The binder covers a surface of a WYL domain-containing protein from Ectothiorhodospiraceae that is made mostly of loops, with short helical stretches between them. A helical minibinder of 85 residues lays its first two helices across this surface. All structures and outcomes here come from a structural model, so they are plausible predictions that no experiment has checked.

Target sequence: MDKSSFRENTRYAIALKDEKGKVRPANIYVYKLHDDFMVARFTDKSGTLHKIAYGDVTKIVKSTEVDPKARFFVPEILLAAKTWQGRTSMQAYGSSPRVGK

Starting binder: SPEDEEQAKDLLNIKGVTVDRLNAAESEEQKEKILTQLINIFKFLYHDFTPKNQKLFYNLVRDITQMFSPSHVPVFEREYRKLVQ

The predicted pose of the binder on its target:
Amino acid sequence: MDKSSFRENTRYAIALKDEKGKVRPANIYVYKLHDDFMVARFTDKSGTLHKIAYGDVTKIVKSTEVDPKARFFVPEILLAAKTWQGRTSMQAYGSSPRVGK
Amino acid sequence: SPEDEEQAKDLLNIKGVTVDRLNAAESEEQKEKILTQLINIFKFLYHDFTPKNQKLFYNLVRDITQMFSPSHVPVFEREYRKLVQ
């Protein structure tokens, strides 16, 4: 896929290629779109923040925009492209209780 | 320096987001989750900061932890020692 296939603050059910080339289902919440990758959280697992290359997404199965009042908030530095140079994941980061999941 | 000032703004944002979440927390379990996440952010970003801002980041996390869950200060101190070794 490419950057134009995705929107920020949106949940996606996708087919995602791993480092071994195997395609698996994943459920994500997209925080930020950069030129070649996005910063997203896996919503059906540990909630770990990840750098996901658009080229690793083979299919979008479903999309659901998240109500502004239910959106997740993370510190802005975690969304910056520079922060993700040489990194692929961070340990789980949860949502604000007042704004939802 | 410009780098120091940019990073200080990043630390203020980390503080603001975290304190707002802690003040809105409805249970001790939620507060502990938020503090655990703050420690994980600290471990993830610490080495990206200048020495001056590393000290400010350490003080930020320690002070927030002391304010909202004093019993977790030894937990944070232990993780910090592992990180700087």

At the start, binder helix 1 runs along target P75, E76 and I77, while helix 2 extends across target L78 toward R87 and M90. Each variant is compared with the parent, the best design so far. Mutations are always in the binder.

## Variant 1: N40I, I41V, F44R

On helix 2, N40 grazes target Q91 and A92, I41 rests on P75 and L78, and F44 nestles among L78, T83, W84, R87 and M90. The variant is predicted to bind far worse. It cannot be placed reliably, perhaps because nonpolar packing is lost, but no single mutation can be blamed.

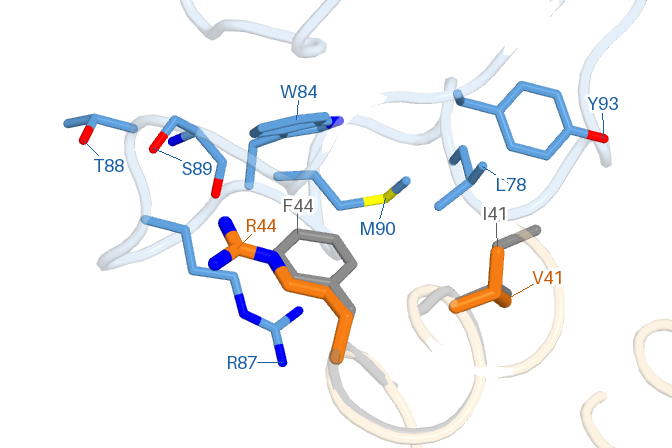
F44R and I41V laid onto the parent's pose near target L78, W84 and M90, with old side chains gray, new ones orange and target residues blue. Here and below, any dashes link polar atoms that lie close in one sampled model; a bond that most other predictions lack is treated as absent in the text.

## Variant 2: L45K

L45, on helix 2, lies against target I77 and L78. Lysine brings a large predicted loss. No dependable binding position emerges, probably because a charged group is costly to bury against these hydrocarbon side chains.

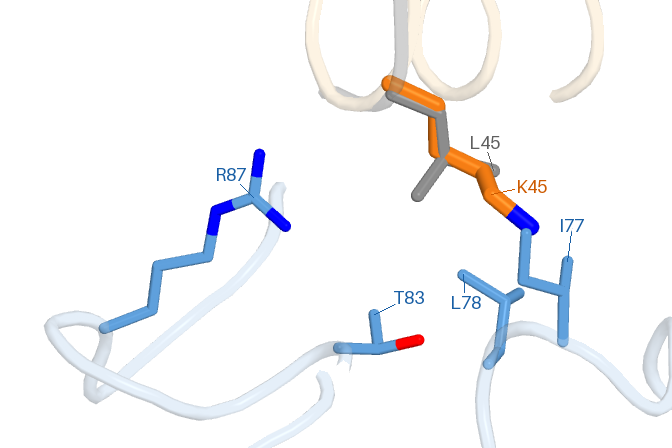
L45K laid onto the parent's pose, beside target I77 and L78.

## Variant 3: I14Q

I14, on helix 1, covers target P75 and I77. With glutamine, the design is predicted to bind much more weakly. Its placement becomes uncertain; a polar amide is likely a poor cover for this nonpolar patch.

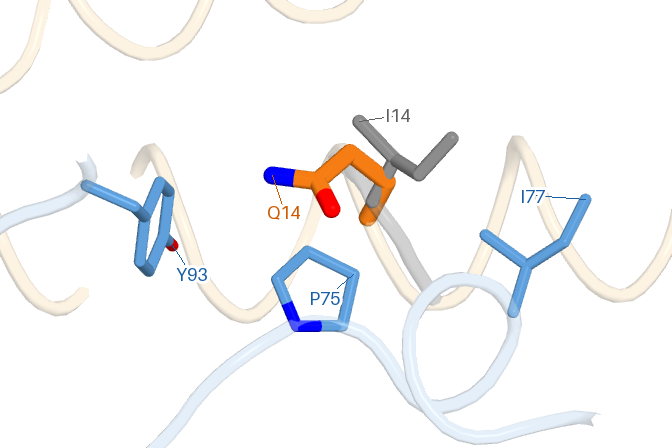
I14Q overlaid on the parent's pose, with target P75 and I77.

## Variant 4: F44H

F44 contacts target L78, T83, W84, R87 and M90, and its backbone hydrogen-bonds to R87. This variant is a poorer predicted binder. In a shifted pose, histidine keeps the backbone bond and M90 but leaves L78, T83 and W84, and binder L45 slips off L78. The smaller, more polar ring seems to fill the pocket less well.

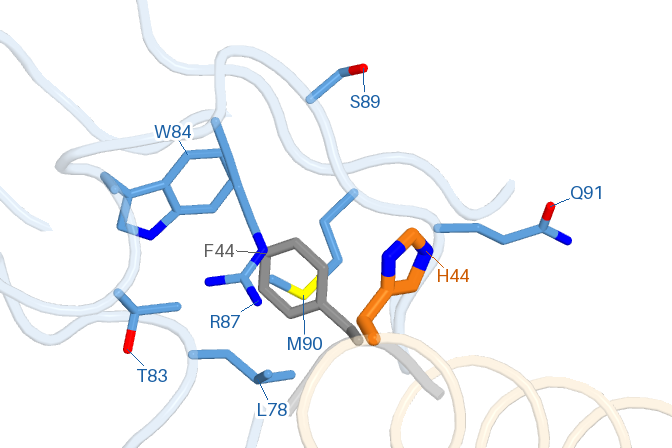
F44H among target L78, W84, R87 and M90.

## Variant 5: N40S

N40 makes only glancing contact with target Q91 and A92. Serine gives a predicted gain. It hydrogen-bonds to the Q91 backbone, suggesting that a short hydroxyl side chain fits this loop better than the longer amide. N40S is carried forward.

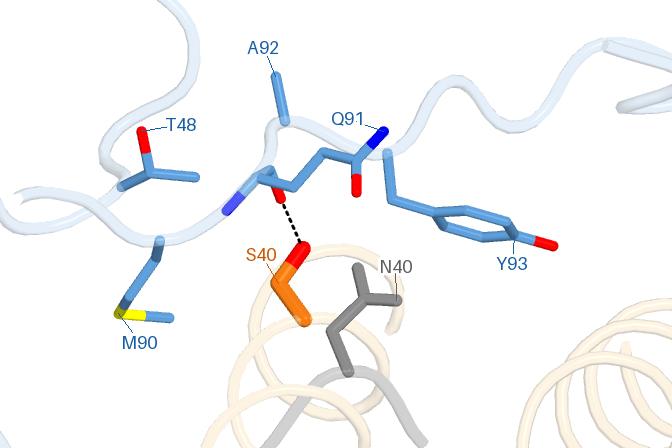
N40S beside target Q91, A92 and Y93.

## Variant 6: I41K

In the new parent, I41 touches target P75, L78 and M90. The lysine variant is predicted to bind far worse. The model finds no convincing complex, plausibly because these nonpolar neighbors offer the charge no partner.

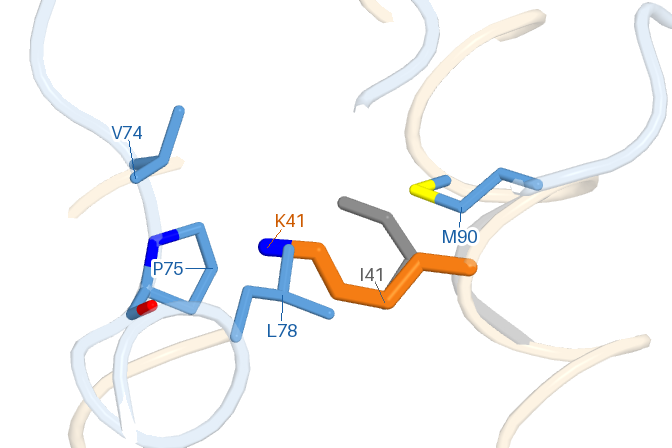
I41K laid onto the parent's pose, facing target P75, L78 and M90.

## Variant 7: F44E

F44 occupies the pocket lined by target L78, W84 and M90, next to R87. The predicted loss with glutamate is large. The binder shifts, forming a salt bridge from E44 to target R87 and new hydrogen bonds to target Y93 and G94. These apparently cannot replace the ring's packing against L78, T83 and W84.

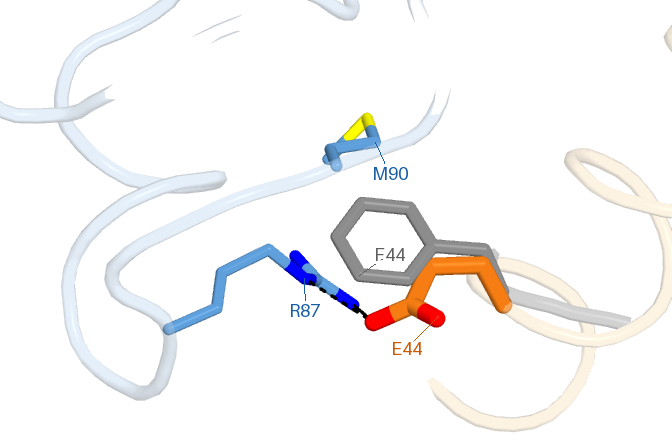
F44E with target R87 and M90, the parent laid onto the new pose.

## Variant 8: V17F

V17, on helix 1, sits against target V74 and P75. With phenylalanine, the design is predicted to bind more weakly. The ring also reaches target F73, but the pose moves and binder N13 loses its packing against target E76. The extra bulk may push the helix out of place.

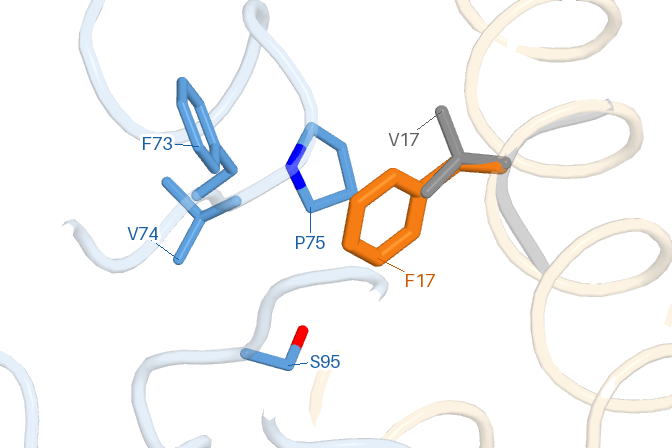
V17F with target F73, V74 and P75, the parent laid onto the new pose.

## Variant 9: I14V, F44D, L45V

I14 and L45 cover target P75, I77 and L78 between them, and F44 fills the adjoining pocket. The result is a much poorer predicted binder. It has no well-defined pose. Smaller side chains and a charge in the pocket could all contribute, and their effects cannot be separated.

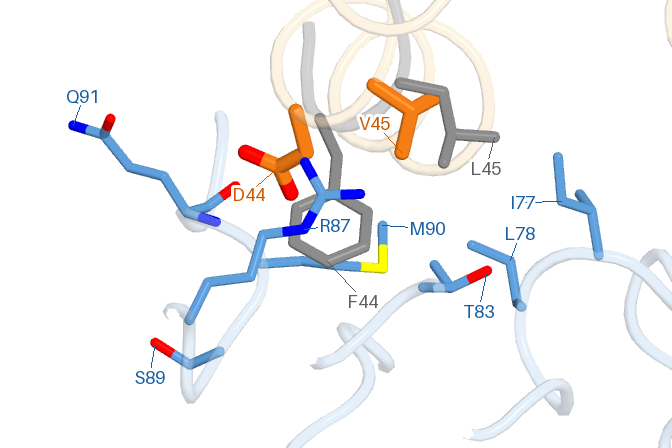
F44D and L45V overlaid on the parent's pose, near target I77, L78 and R87.

## Variant 10: N13E

N13, on helix 1, leans on target E76 and hydrogen-bonds to its backbone. The variant is predicted to bind worse. Glutamate keeps that bond and touches P75, but puts a negative charge close to E76. Repulsion may explain the shifted pose, in which binder V17 leaves target V74 and binder I41 leaves P75.

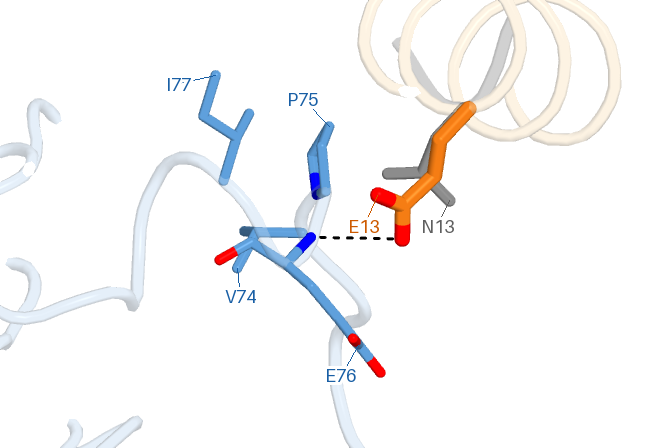
N13E next to target P75 and E76.

## Variant 11: N13W

The same asparagine, bonded to the target E76 backbone, now becomes tryptophan. A large predicted loss follows. No trustworthy pose remains to explain it, though the bulky ring may simply not fit.

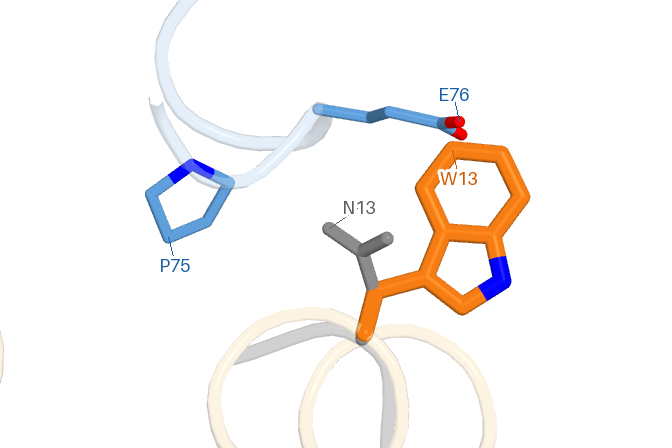
N13W laid onto the parent's pose, by target P75 and E76.

## Variant 12: D48A

D48, on helix 2, forms a salt bridge with target R87. With alanine, the design is predicted to bind much more weakly. Alanine cannot make that pairing and the docking becomes uncertain, suggesting that the bridge helps hold the helix in position.

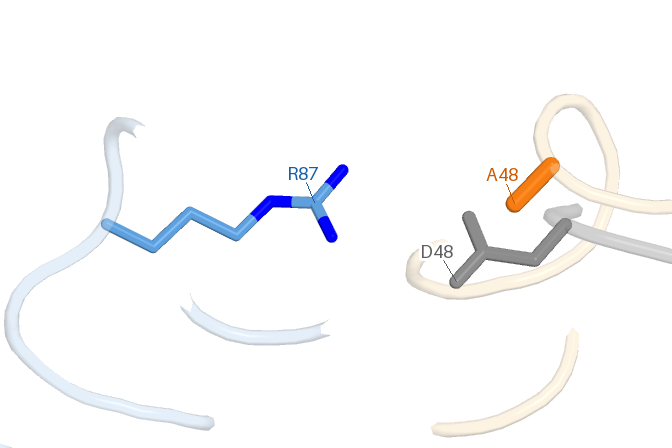
D48A opposite target R87.

## Variant 13: Q37Y

Q37, on helix 2, only brushes target G47 and M90. Tyrosine makes a better predicted binder. Its ring packs against both residues, probably filling space that glutamine leaves open. Q37Y joins N40S in the parent.

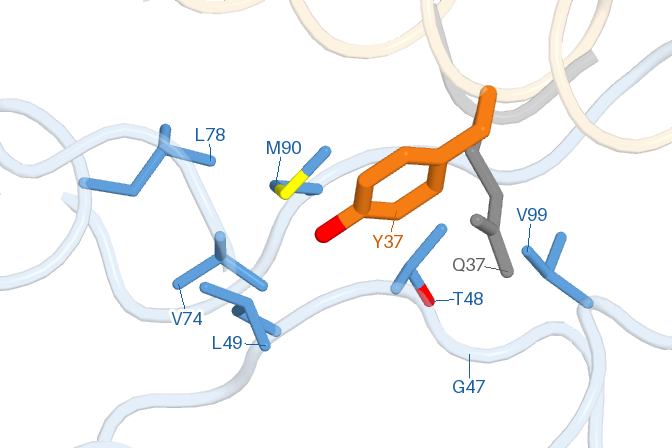
Q37Y with target G47, T48 and M90.

## Variant 14: K33I

K33, on helix 2, has no lasting contact with the target. Predicted binding is about the same with isoleucine. It touches target P97, and binder Y37 picks up target F72, but these additions seem too modest to matter. The parent keeps K33.

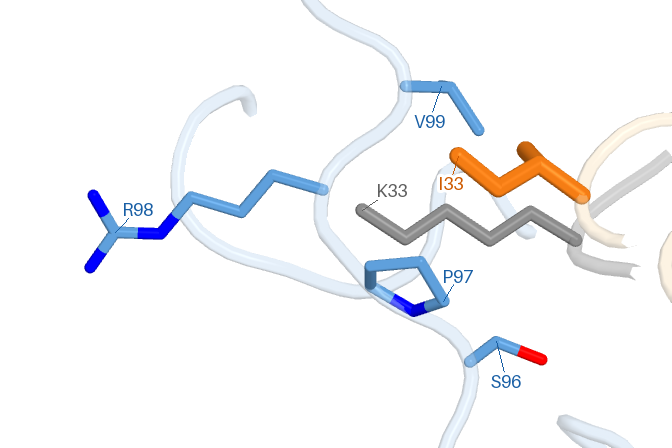
K33I near target S96, P97 and V99.

## Variant 15: I14Y

I14 rests on target P75 and I77. Tyrosine produces neither a clear predicted gain nor a loss. The binder shifts so that the ring lies on target F73, V74 and P75, and binder D10 takes over from N13 in bonding to the target E76 backbone. New contacts appear to balance lost ones, and I14 stays.

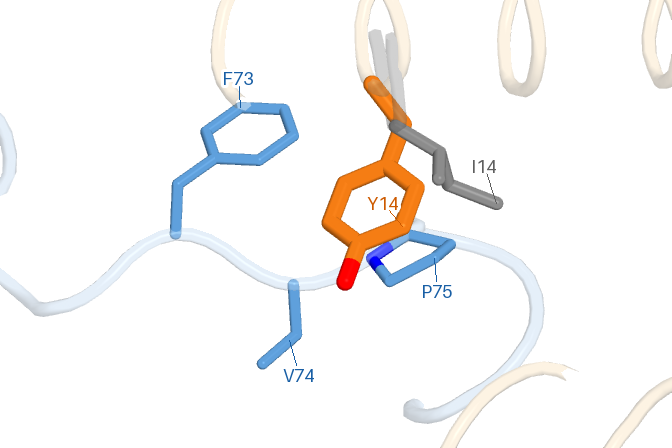
I14Y with target F73, V74 and P75, the parent laid onto the new pose.

## Variant 16: D10L, V17I, L45Q

D10, on helix 1, touches target I77, V17 meets V74 and P75, and L45 covers I77 and L78. This combination is predicted to bind far worse. No reliable complex forms in the model. A polar residue at 45 is a plausible cause, given L45K, but it is not isolated here.

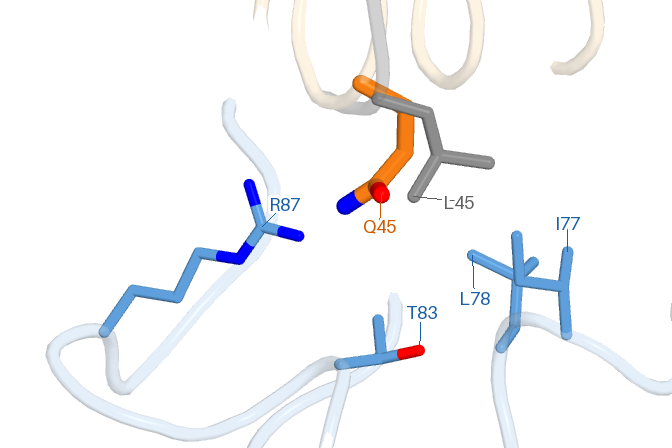
L45Q overlaid on the parent's pose, with target I77 and L78.

## Variant 17: D48E

D48 pairs with target R87, and glutamate carries the same charge on a longer side chain. The outcome is a predicted loss. E48 still touches R87 but makes no salt bridge, so the pairing seems to depend on reach as well as charge.

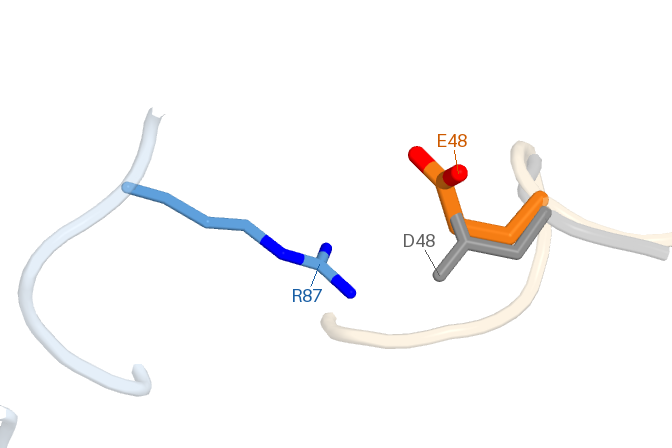
D48E alongside target R87.

## Variant 18: D10I, I39Y, F44T

D10 contacts target I77, I39 on helix 2 contacts Y93, and F44 sits in its pocket by L78 and W84. The variant is a far poorer predicted binder. Its position on the target is unresolved. Loss of the F44 ring would fit the earlier results, although the other mutations may contribute.

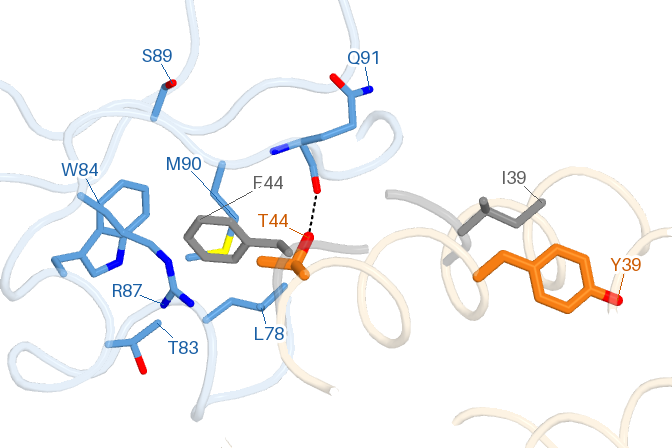
F44T and I39Y, with target L78, W84, R87 and M90.

## Variant 19: R21Y, K33W, I39W

R21, on helix 1, lies against target F72, K33 has no steady partner, and I39 touches target Y93. This variant is predicted to bind more tightly. Y21 packs against target F72 and F73 and hydrogen-bonds to the F73 backbone. W33 bonds to the target S46 backbone and contacts F72, S96, P97 and V99. W39 stays on Y93, while binder Y37 gains target T48 and V74. Broader aromatic coverage of the loops probably helps, but the credit belongs to the set, and all three are kept.

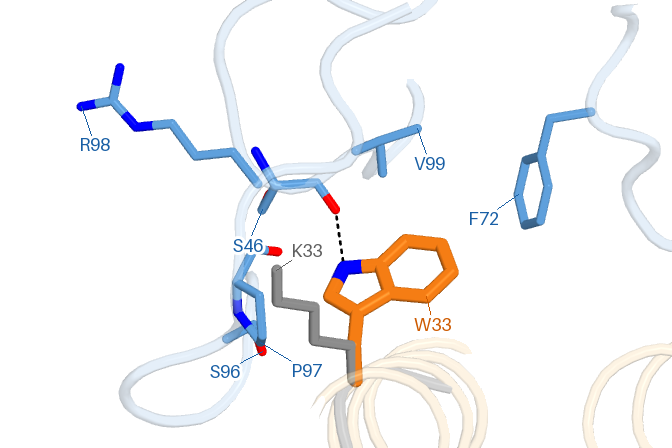
K33W among target S46, F72, P97 and V99.

## The resulting design

Variant 19 is the best overall, carrying R21Y, K33W, Q37Y, I39W and N40S. It is predicted to bind far better than the starting design, and its interface is modelled with confidence.

Final binder: SPEDEEQAKDLLNIKGVTVDYLNAAESEEQKEWILTYLWSIFKFLYHDFTPKNQKLFYNLVRDITQMFSPSHVPVFEREYRKLVQ

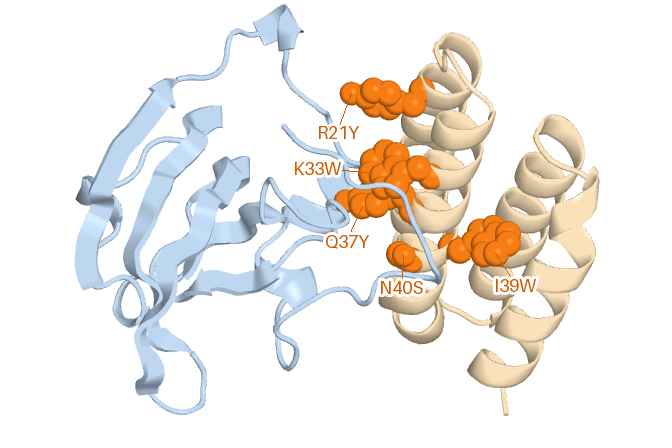
The whole final complex, with the target pale blue, the binder pale orange and side chains that differ from the start as orange spheres.

## What this target wants

The predictions favor a nonpolar center: binder F44 in the pocket formed by target L78, T83, W84, R87 and M90, with binder I14, I41 and L45 covering target P75, I77 and L78. Tyrosine is tolerated at 14, while valine does better than phenylalanine at 17.

Around that center, they favor short polar side chains: binder D48 paired with target R87, S40 bonded to the target Q91 and Y93 backbone, and N13 at the target E76 backbone. Over the neighboring loops they favor aromatics, namely binder Y37 and, as a group, Y21, W33 and W39.

The predictions argue against putting charges or small polar groups in the nonpolar center, placing an acid or a bulky ring at 13, and removing or lengthening the aspartate at 48.